Antibody Fv mutants against a LexA family transcriptional regulator

Target, a LexA family transcriptional regulator from Paenibacillus mucilaginosus: MSGQDVHAAGTAPEEHEFVYVHQGDTLWEIASEYAPDEDIRDYIDEIKKLNGLKSSALQTGQKLLLP

Starting Fv, with heavy (HC) and light (LC) chains each numbered sequentially: VH: QVQLVQSGAEVKKPGSSVKVSCKASGGSISKHANGWVRQAPGQGLEWVGSVKLSRGTINYARKFQGRVTITADKSSNIAYMELTSLRFEDTAVYYCAREPRYVKKKKNETDDDDEDVWGQGTTVTVSS VL: QSALTQPPSASGSPGQSVTISCTGTYNDVGGYGILSWYQQHAGKVPKLMIFEVSKRPSGVPDRFSGSKSGNTASLTVSGLQAEDEADYYCSSYNFDTNTYVFGGGTKLTVL

Folding the sequences together gives this model.
């Protein structure tokens, strides 16, 4: 943890909720549970972009940030 | 209710281009993807590509890469598909469609976002 | 293409149930596919009957149902009626490419 977060005035970075991927989880299943009021396909695209995913495959134990 | 009205039938020579328009009324084209699907005589449905203005994204089926351009103009509420270097096998009915949105389910309520809307189709005939 | 494979035809008598299959891969059906079913009567535009594997849009009767097991999705039409005679297409959205693919279609005949 850096000291910049403690002393930053008027600015806070956005924090992302996250989940850990369990065996058998798919992006569709995770996105369907957490999506805001938007198309789940768009939310999946945002998840992939946020996490730097090159494919839709997930690995068990992976930390997945949620937009 | 959203309606999609497409431009009229076209007869084209091989090697030429066609640009089909799709005008939406009763709703904006900007929230949903606007897809293009074609159907050759007696054949099945074939996805050509789509544009989603709200995301600034365009996707094409690999078969059409390099020959198709799909655009949409929010201010006129018109989507377009242009297909170049036409071949005899491009003879088909070309449909535009407003794709449904897959929004997180809350209850089993009717939602207009889960309905597709199709244009009437535009027949493109490629003939010498 | 990673084709969605459908039987070319299916048939049933009024009141019976008919199931149409759509087989693909993990990426288009088994894990990531947003699998839809479309109905098309002769000379008409297609109509979405099922989305998200098993959900029905407004106005689609509940005798149309969808399911999947492994890499195979199924459309079941129960209480078969004459107006169900049409072509049926499955379609999948691929999240790796952001593209769609249609199955080859199944002509359903009501006997």
């Amino acid at each position: 943890m850096s000291g910049q977060d403690v002393h930053a005035a008027g600015t806070a970075p956005e924090e992302h909720e996250f989940v850990y991927v369990h065996q058998g989880d798919t992006l569709w299943e995770i996105a369907s549970e957490y999506a805001p009021d938007e198309d789940i396909r768009d939310y999946i695209d945002e998840i992939k972009k946020l996490n730097g995913l090159k494919s839709s495959a997930l690995q068990t134990g992976q930390k997945l940030l949620l937009p | 209710q959203v309606q999609l009205v497409q431009s009229g039938a076209e007869v084209k020579k091989p090697g030429s281009s066609v640009k089909v328009s799709c005008k939406a009324s009763g709703g904006s084209i900007s929230k949903h993807a606007n897809g293009w699907v074609r159907q050759a005589p007696g054949q099945g449905l074939e996805w050509v590509g789509s544009v989603k203005l709200s995301r600034g994204t365009i996707n094409y089926a690999r078969k059409f890469q390099g020959r198709v351009t799909i655009t949409a103009d929010k201010s006129s509420n018109i989507a377009y598909m242009e297909l170049t270097s036409l071949r005899f096998e491009d003879t088909a009915v070309y449909y535009c469609a407003r794709e449904p949105r897959y929004v997180k389910k809350k209850k089993n309520e009717t939602d207009d976002d889960d309905e597709d809307v199709w244009g009437q189709g535009t027949t493109v005939t490629v003939s010498s | 293409q990673s084709a969605l494979t459908q039987p070319p035809s299916a048939s049933g008598s009024p009141g019976q149930s008919v199931t149409i299959s759509c087989t693909g891969t993990y990426n288009d059906v088994g894990g990531y596919g947003i699998l839809s079913w479309y109905q098309q009567h002769a000379g008409k535009v297609p109509k979405l009957m099922i989305f998200e594997v098993s959900k029905r849009p407004s106005g689609v009767p509940d005798r149309f149902s969808g399911s999947k097991s492994g890499n195979t999705a199924s459309l079941t039409v129960s209480g078969l009626q004459a107006e169900d005679e049409a072509d049926y297409y499955c379609s999948s959205y691929n999240f790796d490419t952001n593209t769609y693919v249609f199955g080859g279609g199944t002509k359903l005949t009501v006997l």

The structures and binding effects described here, however plausible, are computed rather than measured.

1. HC Arg101Lys with LC Asp96Ser is predicted to bind more weakly than the starting design, which remains the running best. HC Arg101 only grazes the target, whereas LC Asp96 rests against target Ser55 and hydrogen-bonds to Ser56. The mutant cannot be placed reliably, but a shorter, neutral serine may hold that loop less well.

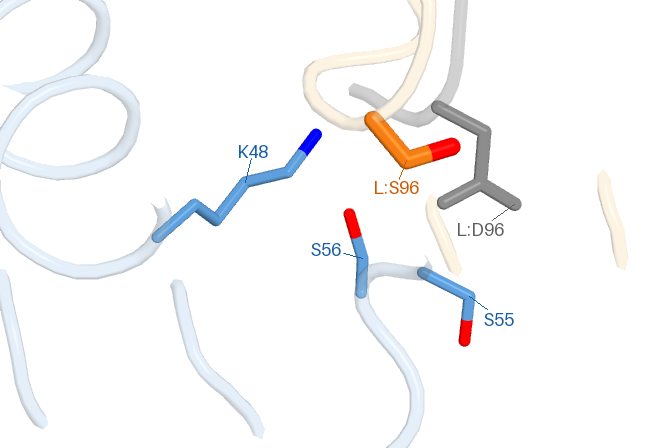
LC Asp96Ser, overlaid on the earlier design's pose, with the old side chain gray, the new one orange and target Lys48, Ser55 and Ser56 blue. In every panel, a dashed line is a polar contact in that particular model; the discussion ignores those that don't recur across predictions.

2. With HC Arg101Ile and LC Phe95Leu, predicted affinity rises, and this mutant becomes the running best. Isoleucine packs against target Asp39, which arginine only brushes. Leucine gives up the ring's contact with target Arg41 but keeps Trp28, Ile44 and a backbone hydrogen bond to Lys48. HC Arg55 also settles against target Glu46. Closer packing may explain the gain, though neither mutation is tested alone.

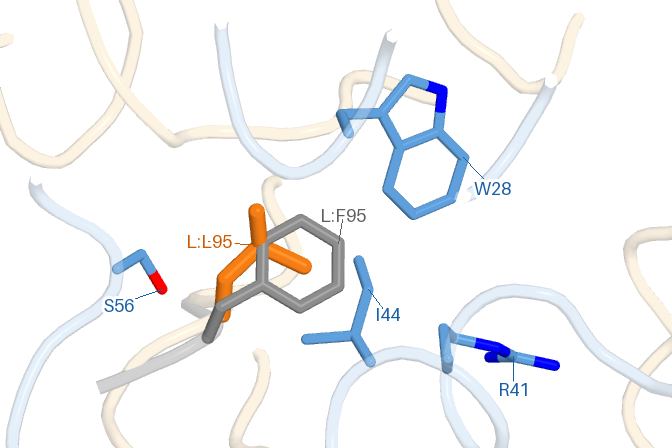
LC Phe95Leu with target Trp28, Arg41, Ile44 and Ser56.

3. Combining HC Tyr102Arg and LC Glu52Arg is expected to hurt. The tyrosine lies against target Trp28 and Arg41 while its backbone bonds to Asp39 and Ile40, and the glutamate also touches Trp28. The new arrangement is uncertain, but disturbed packing around that tryptophan is a possible cause.

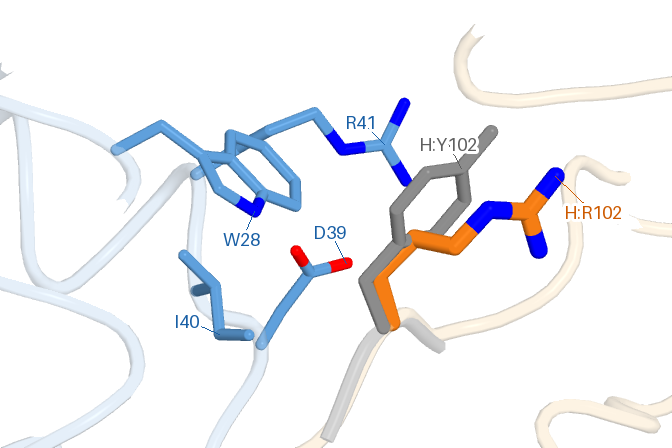
HC Tyr102Arg with target Trp28, Asp39, Ile40 and Arg41.

4. The HC Tyr102Asp, LC Asp96Glu mutant is expected to be a much weaker binder. No dependable pose emerges. The first mutation replaces an aromatic ring with negative charge near target Asp39. The second lengthens a side chain that already forms a salt bridge with target Lys48 and hydrogen-bonds to Ser56, perhaps spoiling its fit.

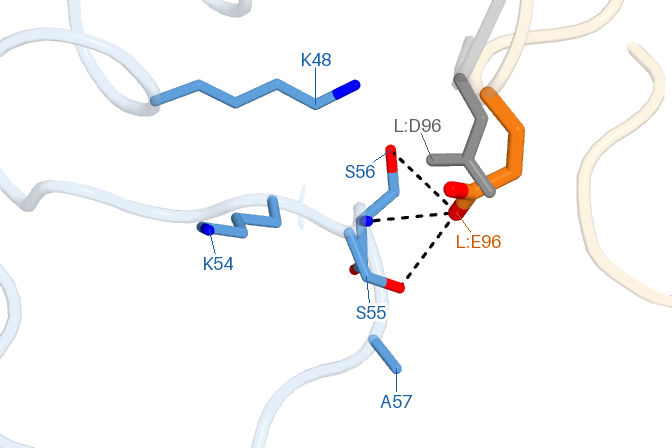
LC Asp96Glu with target Lys48 and Lys54 through Ala57.

5. For HC Tyr102Glu with LC Tyr93Thr, predicted affinity falls. Both tyrosines lie against target Arg41, and aromatic rings suit arginine's flat, charged end. Losing that cover may be the cost, although the mutant's contacts are unresolved.

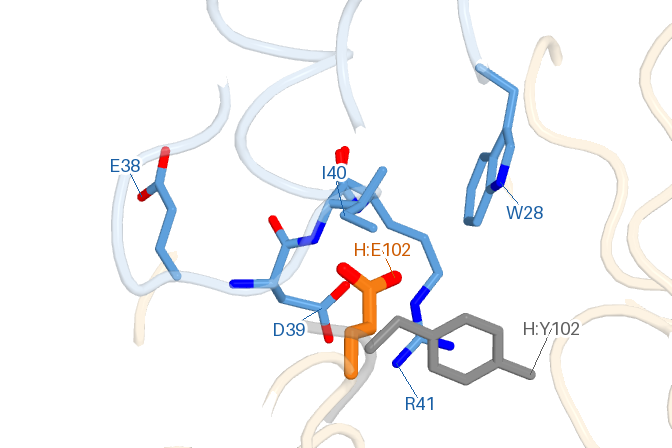
HC Tyr102Glu, overlaid on the earlier design's pose, with target Trp28 and Glu38 through Arg41.

6. LC Leu95Arg with LC Asp96Glu is predicted to bind far more weakly. The model offers no trustworthy placement. A charged arginine is probably a poor substitute for leucine against nonpolar target Trp28 and Ile44, and glutamate may again upset the bonds to target Lys48 and Ser56.

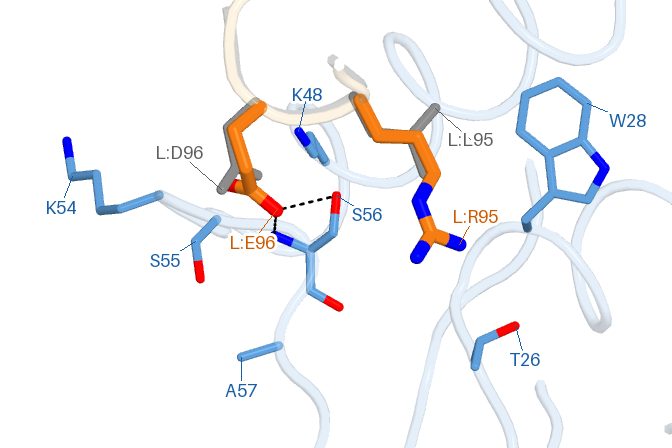
LC Leu95Arg and Asp96Glu with target residues including Trp28, Lys48 and Ser56.

7. Together, HC Val103Arg and LC Ile34Gly are expected to help, and both join the running best. Valine merely skims the target's acidic loop, whereas arginine reaches Asp37 there to form a salt bridge, a plausible source of the gain. Glycine gives up most of isoleucine's contact with target Trp28. Its neighbours trade partners, LC Tyr32 moving from target Ser56 and Ala57 to Trp28, and LC Leu95 from Trp28 to Ser56.

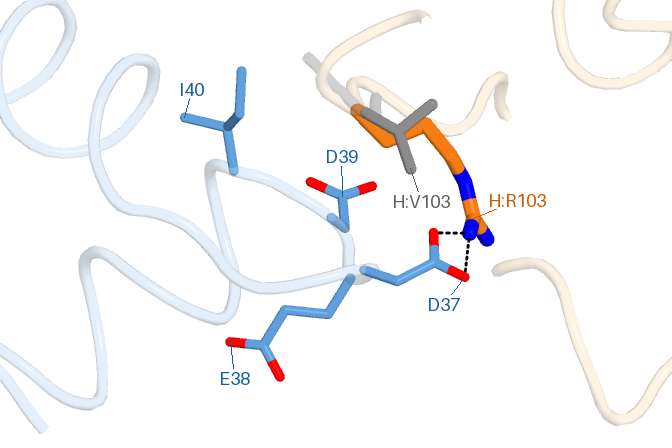
HC Val103Arg with target Asp37 through Ile40.

8. With LC Gly34Trp and LC Tyr93Ser, predicted affinity falls sharply. Without a reliable pose the cause is tentative: tryptophan may crowd the space beside target Trp28, while serine removes a ring from target Arg41.

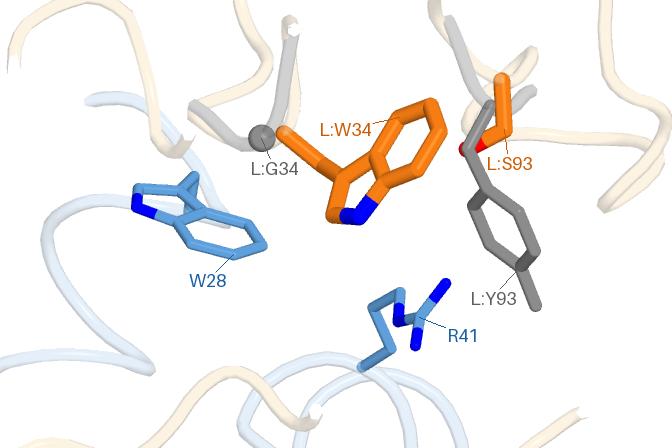
LC Gly34Trp and Tyr93Ser with target Trp28 and Arg41.

9. HC Pro100Arg with LC Tyr93Arg leaves predicted affinity about the same, and neither is kept. The backbone bond from HC position 100 to target Arg41 survives. LC Arg93 still lies against Arg41 and adds a salt bridge to target Asp45. Lost packing, of LC Leu95 against target Ile44 and LC Asp96 against target Ser55, may offset that addition.

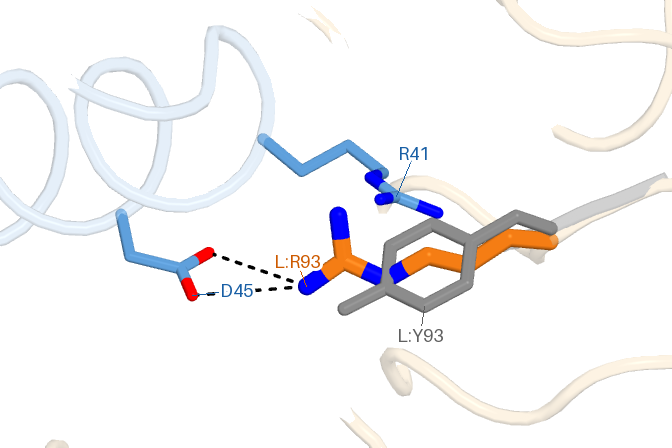
LC Tyr93Arg with target Arg41 and Asp45.

10. The HC Lys104Pro, LC Gly33Asp mutant is expected to be a far weaker binder. Proline trades lysine's hydrogen bond to the target Glu33 backbone for contact with Ala35, and HC Lys105 gains a backbone bond to target Ser32. Aspartate presses against target Trp28. A stiffened loop or a charge against that ring may outweigh the new contacts.

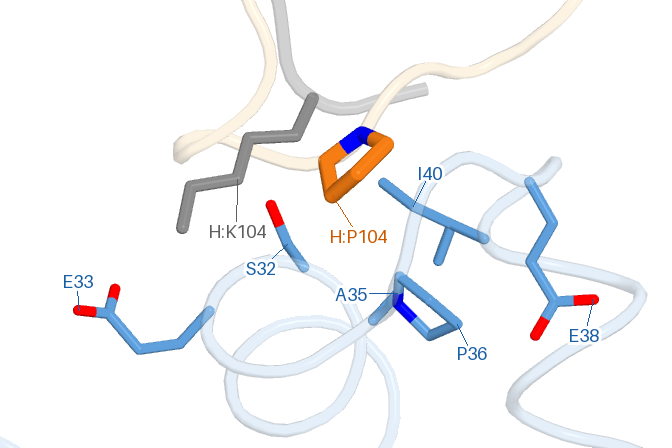
HC Lys104Pro with target residues including Ser32, Glu33 and Ala35.

11. HC Ile101Arg with HC Lys104Glu is predicted to bind more weakly. Restoring arginine loosens the contact with target Asp39. Glutamate loses the bond to the target Glu33 backbone and finds no lasting partner, possibly because this acidic surface repels it.

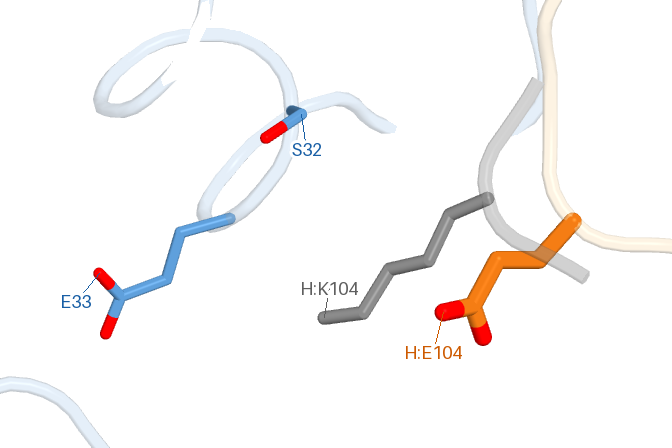
HC Lys104Glu with target Ser32 and Glu33.

12. Pairing HC Tyr102Gly with LC Gly34Ala is expected to hurt greatly. Glycine keeps the backbone bonds to target Asp39 and Ile40 but loses the ring's packing against Trp28, Ile40 and Arg41, and HC Lys104 releases target Glu33. New contacts, including alanine against target Trp28, apparently do not compensate.

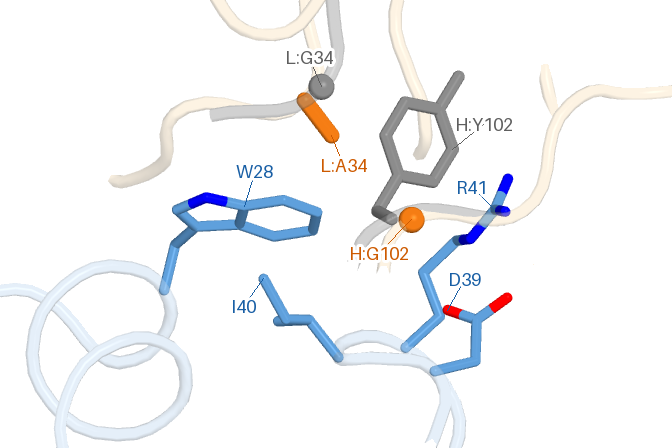
HC Tyr102Gly and LC Gly34Ala with target Trp28, Asp39, Ile40 and Arg41.

13. HC Asn108Lys with LC Asn98His is predicted to bind more tightly and becomes the running best. Histidine retains asparagine's hydrogen bond to target Asp45 and also packs against it, while LC Leu95 regains target Trp28. HC position 108 has no stable contact before or after, so any contribution from lysine is presumably indirect, perhaps attraction to the acidic target.

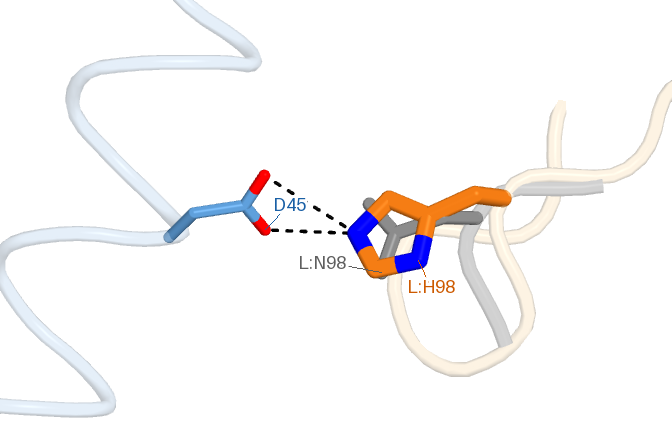
LC Asn98His with target Asp45.

14. For LC Tyr32Trp with LC Gly33Lys, predicted affinity falls steeply. The larger ring loses most of tyrosine's contact with target Trp28, and lysine lies there instead. HC Tyr102 also loses packing against target Ile40, and HC Arg103 its bond to the target Asp37 backbone, suggesting that the disturbance spreads across the interface.

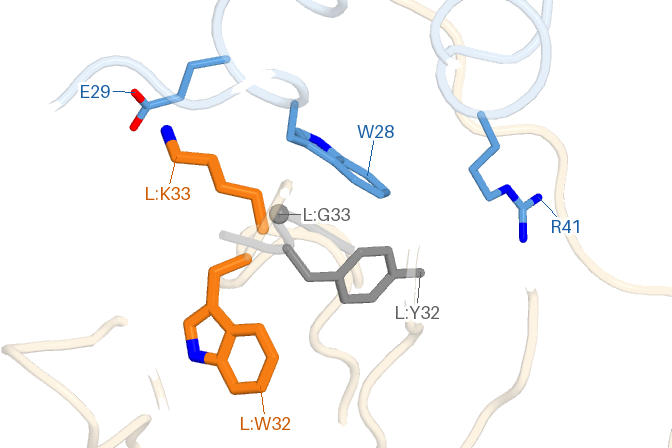
LC Tyr32Trp and Gly33Lys with target Trp28, Glu29 and Arg41.

15. LC Gly31Arg with LC Gly33Asp is predicted to bind much more weakly. Arginine makes only glancing contacts, aspartate again meets target Trp28, and LC Tyr26 leaves target Thr26 and Ala57. The glycines hardly touch the target, so their value may lie in the loop shape they allow.

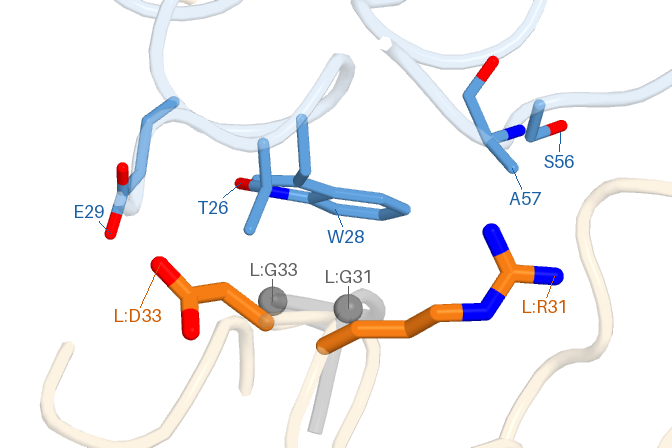
LC Gly31Arg and Gly33Asp with target residues including Thr26, Trp28 and Ala57.

16. HC Tyr102Arg with LC Tyr100Arg is expected to bind about as well as the running best, which stands. HC Arg102 keeps only the backbone bond to target Ile40, and LC Arg100 replaces a hydrogen bond to target Arg41 with a nearby like charge. These contacts look poorer and do not explain the outcome.

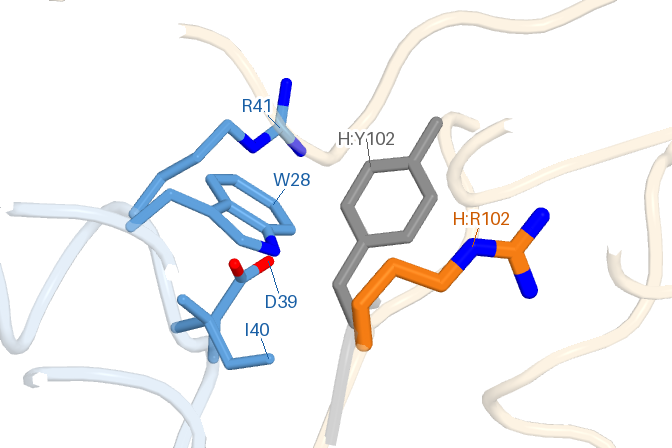
HC Tyr102Arg with target Trp28, Asp39, Ile40 and Arg41.

17. With LC Asn27Tyr and LC Tyr100Asp, predicted affinity is essentially unchanged, and neither is carried forward. The new tyrosine reaches target Ala57, where asparagine has no steady partner. Aspartate forms no salt bridge with target Arg41, which loses its hydrogen bonds to LC position 100 and HC Pro100. Gains and losses may cancel.

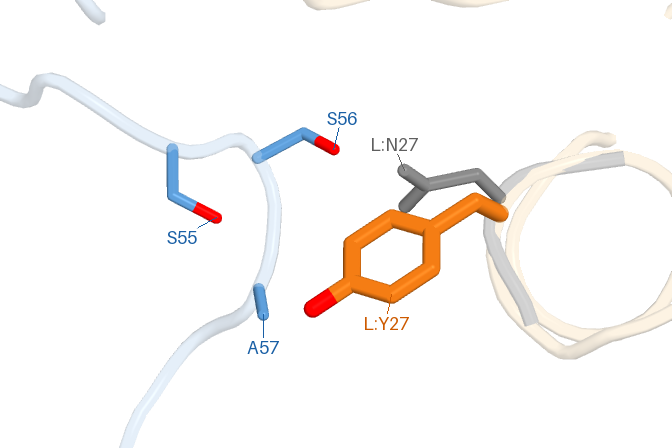
LC Asn27Tyr with target Ser55, Ser56 and Ala57.

18. HC Tyr102Trp with LC Gly31Ser is expected to make little difference, and the running best is retained. Tryptophan preserves tyrosine's backbone bonds and its packing against target Trp28 and Arg41, though not Ile40, suggesting that another large aromatic can serve. Serine makes no persistent contact.

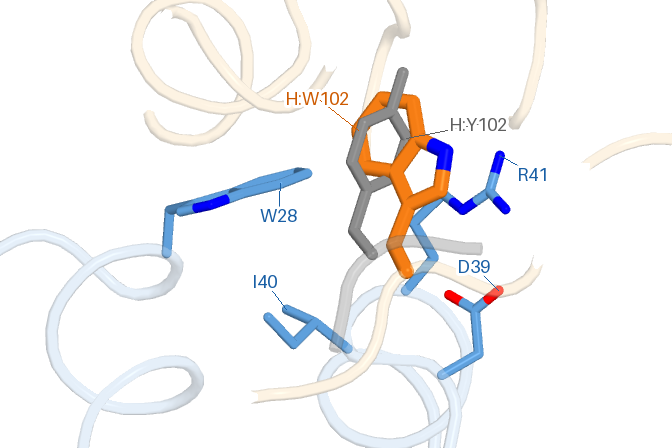
HC Tyr102Trp with target Trp28, Asp39, Ile40 and Arg41.

The overall best is mutant 13, which carries HC Arg101Ile, Val103Arg and Asn108Lys with LC Ile34Gly, Phe95Leu and Asn98His. It is predicted to bind far more tightly than the starting design, with moderate confidence in the modelled interface.

Final Fv: VH: QVQLVQSGAEVKKPGSSVKVSCKASGGSISKHANGWVRQAPGQGLEWVGSVKLSRGTINYARKFQGRVTITADKSSNIAYMELTSLRFEDTAVYYCAREPIYRKKKKKETDDDDEDVWGQGTTVTVSS VL: QSALTQPPSASGSPGQSVTISCTGTYNDVGGYGGLSWYQQHAGKVPKLMIFEVSKRPSGVPDRFSGSKSGNTASLTVSGLQAEDEADYYCSSYNLDTHTYVFGGGTKLTVL

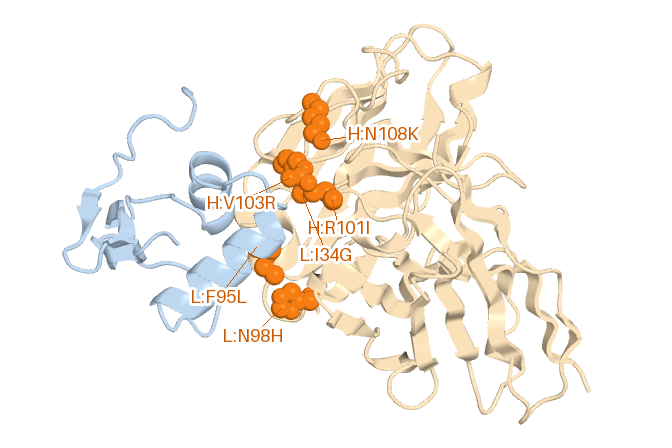
The final complex, with the target pale blue, the binder pale orange and side chains that differ from the start as orange spheres.

The predictions favor a binder that covers target Trp28, Arg41 and Ile44 with aromatic and nonpolar side chains: tyrosine or tryptophan at HC 102, tyrosines at LC 32 and 93, and leucine at LC 95. Around this centre they favor complementary charge, with HC Lys52 and Arg55 facing target Asp42 and Glu46, HC Arg103 and Lys107 facing target Asp37, and LC Asp96 linking target Lys48 and Ser56. HC Ile101 adds packing against target Asp39, while HC Lys104 and LC His98 hydrogen-bond to the target Glu33 backbone and Asp45, respectively.

Predicted losses accompany acidic residues or glycine at HC 102, proline or glutamate at HC 104, charge at LC 33 or 95, tryptophan at LC 32 or 34, small polar residues at LC 93, and replacement of LC Asp96. Arginine at HC 102 is tolerated in one pairing but not another. Because all mutations come in pairs, these preferences for single positions remain inferences.